Side-chain swaps in a minibinder for IS1 transposase

The target is the bacterial IS1 transposase: MDLIDLLLLERIALAAIVRVTGVSERWLQDYVNQKYDTVPQYIDVKKKEKGRLTIQCDEIWSFVGNKENKQWIWLALDDDSREVVGAFVGSRDMEGAKSLLPVYRQCAICYTDFWTAYAGIIPSKRHRPVGKESGKTSHIERFNCTMRQRISRLVRKTLSFSKKIENHIGAVWYFIHHYNAFAGLPV

The starting binder is: SRRERDAANAFYAYAPILADVGGMLMSDEQIVEAVRKLARELGVSERITERYERKLRAVLERRRRAQ

Predicted structure:
Amino acid sequence: MDLIDLLLLERIALAAIVRVTGVSERWLQDYVNQKYDTVPQYIDVKKKEKGRLTIQCDEIWSFVGNKENKQWIWLALDDDSREVVGAFVGSRDMEGAKSLLPVYRQCAICYTDFWTAYAGIIPSKRHRPVGKESGKTSHIERFNCTMRQRISRLVRKTLSFSKKIENHIGAVWYFIHHYNAFAGLPV
Amino acid sequence: SRRERDAANAFYAYAPILADVGGMLMSDEQIVEAVRKLARELGVSERITERYERKLRAVLERRRRAQ
């Protein structure tokens, strides 16, 4: 599928939404921007029985427009339900990794890559750093790939007027919340 | 195929937006029909559409109960 075909799909989708709902294209753009501005930037973690939570953790970077406007996205995915149970959007440092401590405290097993900050934050008894060949982080790797693709569509100029970093952060959280609401629909 | 994946990805990206806007403007059944129309126009398979519809109905029911 070349770029022209991808752009056509986006225009078809936008036109369909406008036609079916009766809202204007401008109204839809304003609505989306407002939604990105107001979406909760946190996850209410559902409780599980102690010792029943196995998670996969990873981090990715993302930007909109200027590569100097990078945002790092830290994610924890429930291995069984495929739900996102923790997320942080911000800097790549110990503060980002520490924001997921409440999730780490609930888990029995936490699979990560070999990034050294995890070792300083995740209790060693629960921490399983693994290589990609193990397959133990395959679900979050797949999630990250899908999220990056979806975010690029969600922040396009035709749907959103702004390339501001706040819209990028809002689109990330919008995607996460809708992903979880649909119980990990196929990505 | 790549065409099928691209259509599904577009559908999955825009269907939540349509459902949110629809929630302000129309009934749950109208929302479901609107989302099915979006899937048809994007060329998304019936299997993907039915799977998404089932999840959408569950989400809409949960929202109705919270009101």

All structures and effects on binding described here come from computer prediction, not from experiment.

The first variant is V21I/M24P/L25I, in binder helix 1. V21 rests against target T21, W27 and Y31, M24 shares the two aromatics, and L25 only grazes T21 and V23. The variant is classed as sharply reducing predicted affinity, and no reliable complex emerges. Proline may disrupt the helix, though its effect cannot be separated from the other swaps.

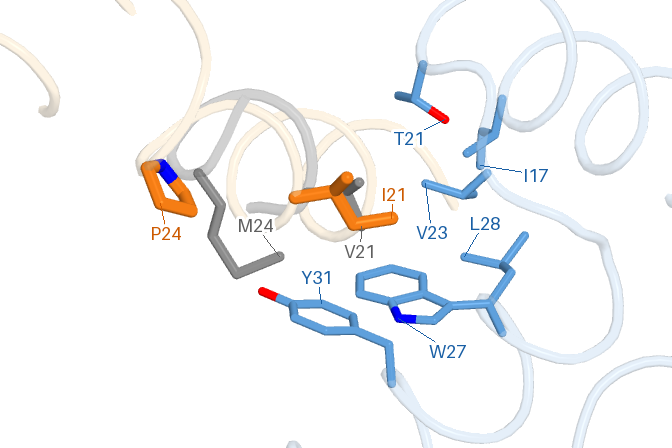
V21I and M24P near target T21, W27 and Y31, with old side chains gray, new ones orange and target residues blue. In every panel, a dashed line is a polar contact in that particular model; some don't hold up in repeat predictions, and the text doesn't count them.

The starting design remains the current lead and next takes D20E. Binder D20 lies against target Y31 and hydrogen-bonds to Y174 and H178. The predicted affinity class is compromised. E20 trades these contacts for a salt bridge to target K35, suggesting that the extra methylene carries the carboxylate past its original partners.

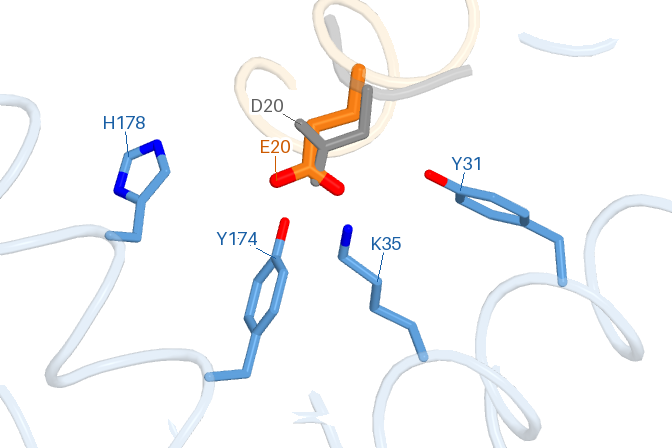
D20E with target Y31, K35, Y174 and H178.

N9D changes a helix 1 amide that hydrogen-bonds to target Q149 and R150. It leaves the binder's modelled hold about as it was and is not kept. D9 forms salt bridges with target R150 and R153, which perhaps only repay the lost hydrogen bonds.

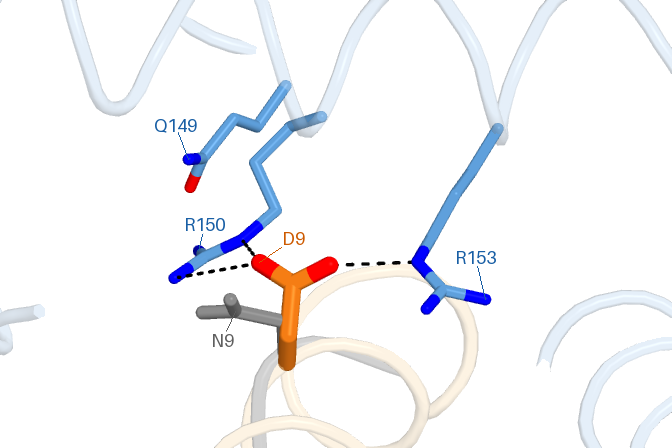
N9D with target Q149, R150 and R153.

N9K replaces the same partner of target Q149 and R150. Introducing it greatly decreases predicted affinity. K9 bonds only to Q149, and binder A13 loses contact with target R153. Since asparagine and aspartate both serve here, a long, positive side chain probably sits badly among the arginines.

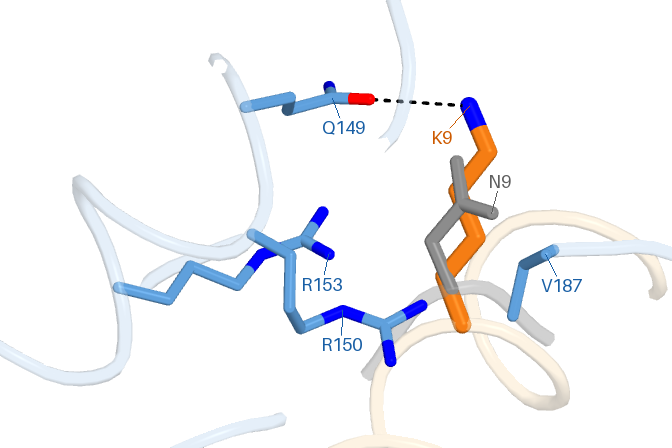
N9K with target Q149, R150 and R153.

D6E/A34V/Y52M spans all three binder helices. D6 touches target M1 and L6, A34 touches V20, and Y52 meets F182 and L185. Carrying these swaps, the binder is expected to bind far worse than the current lead. No trustworthy placement is found, so the contacts cannot identify a cause.

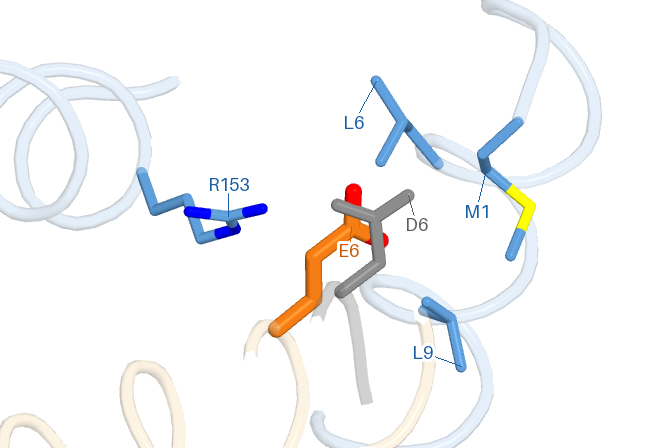
D6E, overlaid on the earlier design's pose, near target M1, L6 and R153.

In R2Y/A13V/Y52R, binder R2 starts against target M1, A13 against R153, and Y52 against F182 and L185. The prediction classes this as strongly affinity-reducing, with no dependable binding mode. Valine might crowd position 13, or arginine might suit the hydrophobic patch poorly, but neither is tested alone.

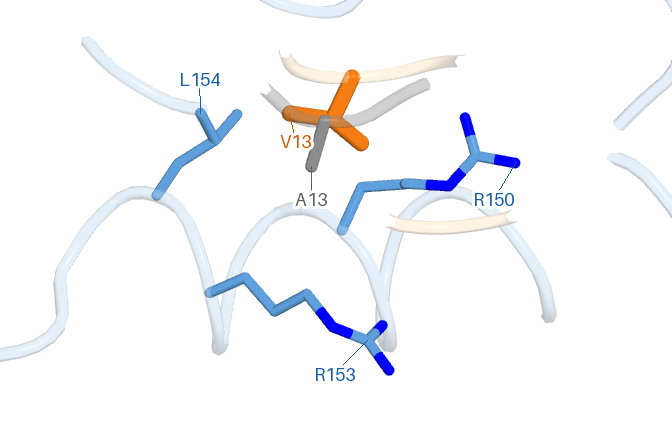
A13V, overlaid on the earlier design's pose, near target R150, R153 and L154.

Next comes R2E/D6E/A58I. Binder R2 and D6 both touch target M1, D6 also touches L6, and A58 in helix 3 has no lasting partner. Computed affinity is improved, and this becomes the current lead. E2 and E6 retain those contacts, and E6 adds a salt bridge to target R153. I58 reaches target L185 and P186, while binder Y52 releases L185. Charge pairing and new hydrophobic contact could both contribute. D6E also appeared in a much weaker variant, so it guarantees nothing by itself.

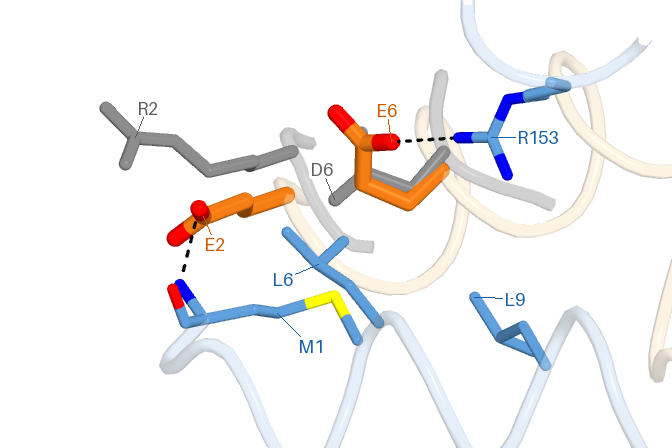
D6E and R2E with target M1, L6, L9 and R153.

A34I enlarges the helix 2 alanine facing target V20. The predicted hold is looser than that of the current lead. I34 still meets V20, but binder M26 loses target T21, as though the added bulk pushes the surfaces apart.

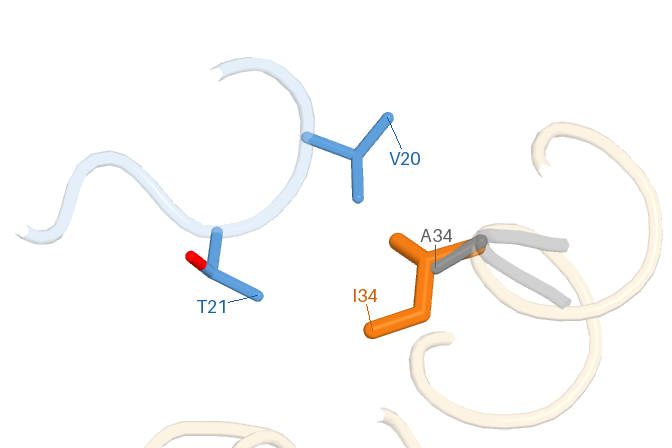
A34I with target V20 and T21.

A10E alters a helix 1 residue that only brushes target L9 and R153. Introducing it increases predicted affinity, and it joins the current lead. Binder E10 lies along target L9 and forms salt bridges with R153 and R156. Binder V59 also gains target A181, while binder Y14 loses its contacts with target E10. Pairing an acid with two arginines likely outweighs that loss.

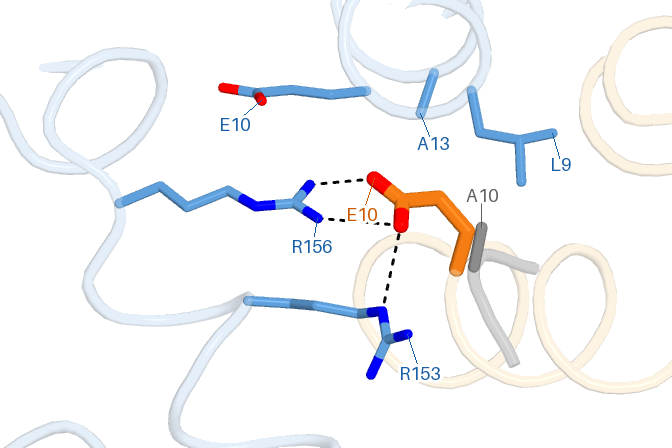
A10E with target L9, R153 and R156.

In R3I/K37I/I58L, binder R3 begins on target M1, K37 on V20, and I58 on L185 and P186. This binder is predicted to bind worse than the current lead. I3 and I37 keep their partners, but L58 has no persistent contact. Side-chain shape at 58 may matter, although removing two positive charges could also play a part.

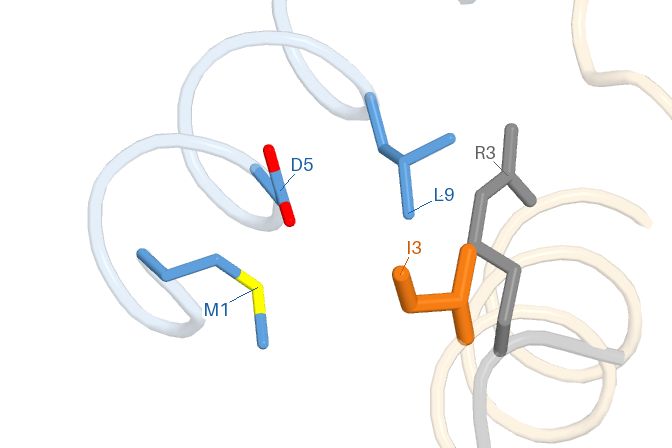
R3I with target M1, D5 and L9.

Y14L removes a helix 1 ring that sits against target A13, I17 and L159. Its computed classification is strongly affinity-reducing, and the binder finds no convincing pose. Leucine is hydrophobic too, so the site appears to need tyrosine's size, flat ring or hydroxyl.

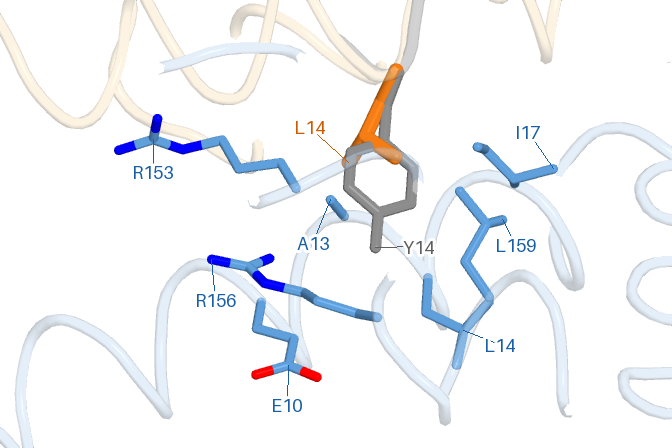
Y14L, overlaid on the earlier design's pose, near target A13, I17 and L159.

A7V/I17Y/V59A follows. Binder A7 skims target L9, and V59 rests on A181 and F182. Binder I17 nestles against target L154, L159 and Y174, with a backbone hydrogen bond to the last. Predicted affinity is severely compromised, and the placement is unreliable. Tyrosine may overfill the site at 17, but trimming V59 or enlarging A7 could share the blame.

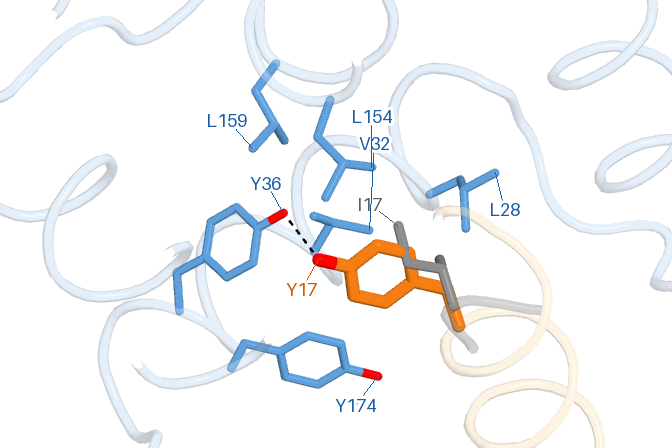
I17Y with target L154, L159 and Y174.

E2A/V21T/R51Y changes binder E2, which hydrogen-bonds to the backbone of target M1, V21, which meets T21, W27 and Y31, and R51, which grazes V187. It leaves the modelled hold much looser. A2 hardly reaches M1, Y51 has no stable partner, and binder T21 keeps only target T21. Binder D20 gains contacts, but M26, K37 and I58 each lose one. A polar hydroxyl beside the target's aromatic rings is one plausible cost among several.

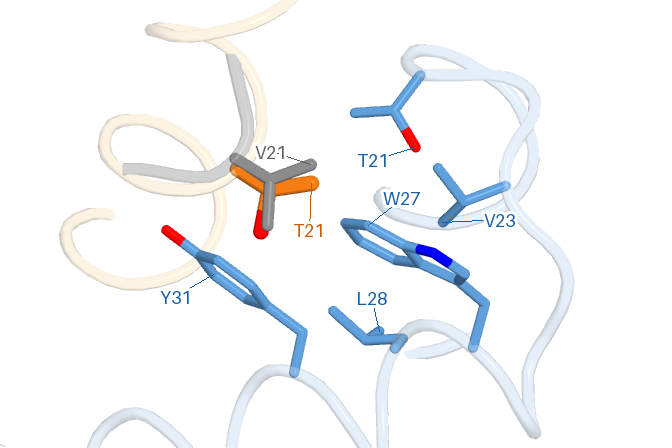
V21T with target T21, W27 and Y31.

P16M replaces a proline within binder helix 1 that touches target H178 and makes a backbone hydrogen bond to Y174. Introducing it sharply decreases predicted affinity, leaving no credible complex. Proline has no backbone NH and tends to bend a helix, so it may set the local shape that presents this stretch to the target.

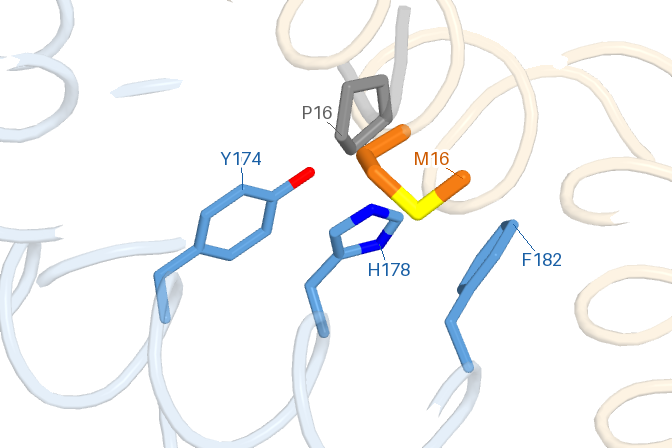
P16M, overlaid on the earlier design's pose, near target Y174, H178 and F182.

E2K/E6A/Y14E lies wholly in helix 1. Binder E2 and E6 touch target M1, E6 also engages L6 and R153, and Y14 covers A13, I17 and L159. With these swaps, the binder is expected to bind far worse than the current lead. K2 and A6 make no lasting contact. Binder E14 and E10 pair with target K157, but binder E10 gives up L9 and R156, and binder I17 shifts from L159 to target I17. The new salt bridges apparently cannot replace what is lost, consistent with the earlier cost of removing Y14.

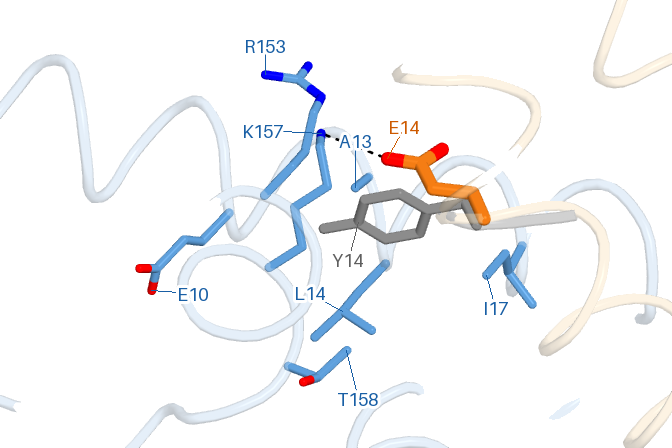
Y14E with target A13, I17 and K157.

E6A/L42F/Y52Q replaces binder E6, on target M1, L6 and R153, L42, on L9, I12 and A13, and Y52, on F182. The predicted classification is strongly affinity-reducing, with no well-defined pose. A lost salt bridge, crowding at 42 and a lost aromatic contact are all possible causes.

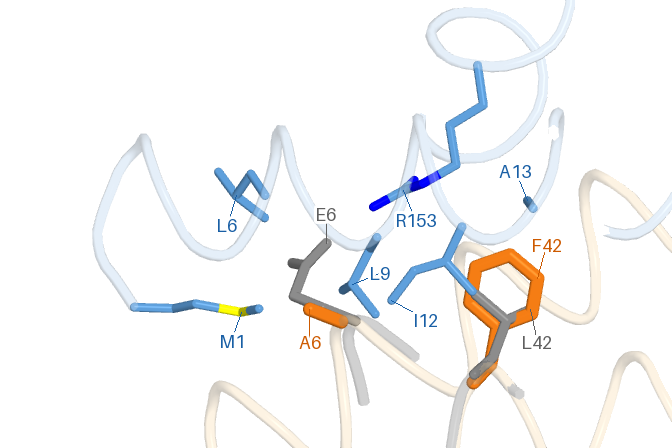
L42F and E6A, overlaid on the earlier design's pose, near target L9, I12, A13 and R153.

A34G removes the binder methyl group that touches target V20. The predicted affinity class is improved, and the swap enters the current lead. G34 scarcely contacts V20, but binder M26 now reaches it. Less bulk seems to allow a closer fit, in keeping with the weaker variants carrying isoleucine or valine here.

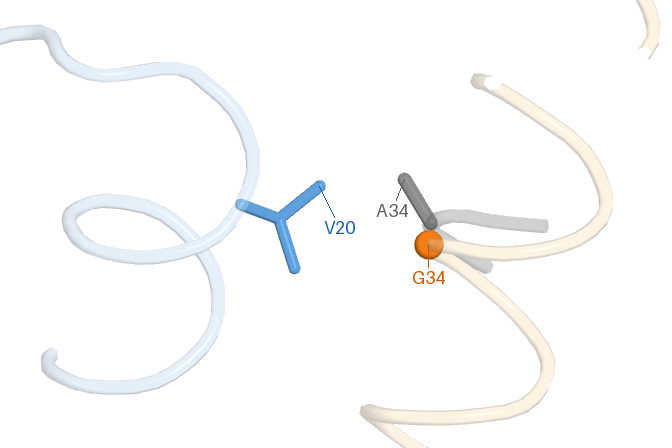
A34G with target V20.

R3Y changes a helix 1 arginine lying on target M1. The computed hold stays about the same, and the swap is not kept. Y3 adds target L9, while binder I17 loses L154, D20 its hydrogen bond to H178, and V59 its contact with A181. These changes may cancel.

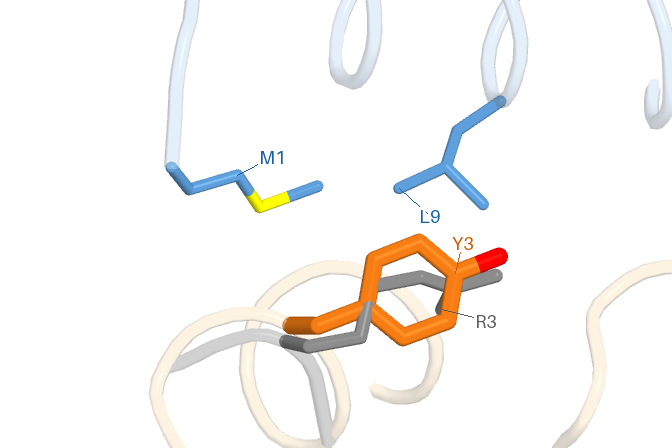
R3Y with target M1 and L9.

The best design overall carries R2E/D6E/A10E/A34G/A58I and is predicted to bind far better than the start, with a confidently modelled interface: SEREREAANEFYAYAPILADVGGMLMSDEQIVEGVRKLARELGVSERITERYERKLRIVLERRRRAQ

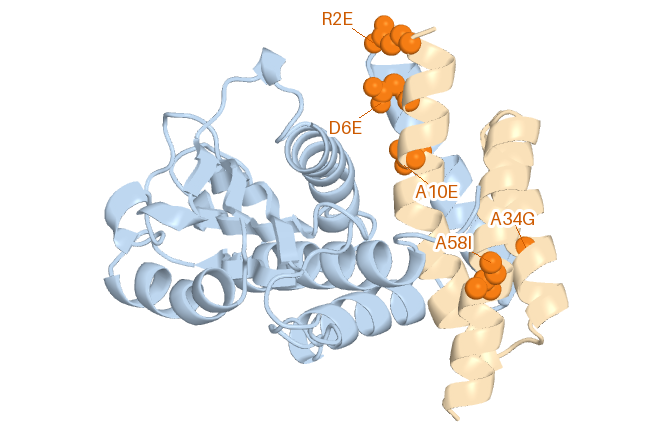
The final complex, with the target pale blue, the binder pale orange and side chains that differ from the start as orange spheres.

For this target, the predictions favor a binder whose first helix combines acidic and hydrophobic contacts. Glutamate at binder position 10 pairs with target R153 and R156, and glutamate at 6 joins it on R153, though 6 and 2 are supported only in combination. Position 9 accepts asparagine or aspartate. Single swaps argue for keeping binder Y14 against target A13, I17 and L159, P16 beside H178, and the short acid D20 bonded to Y174 and H178.

On weaker evidence from combined swaps, the predictions favor nonpolar binder I17 against target L154, L159 and Y174, and V21 and M24 against W27 and Y31. The same holds for L42 near target L9 and I12, and for Y52, I58 and V59 on the patch running from target A181 to P186. Binder position 34, facing target V20, does best as glycine. The changes predicted to weaken binding, and so to avoid, include bulk at 34, lysine at 9, a longer acid at 20, and giving up the ring at 14 or the proline at 16.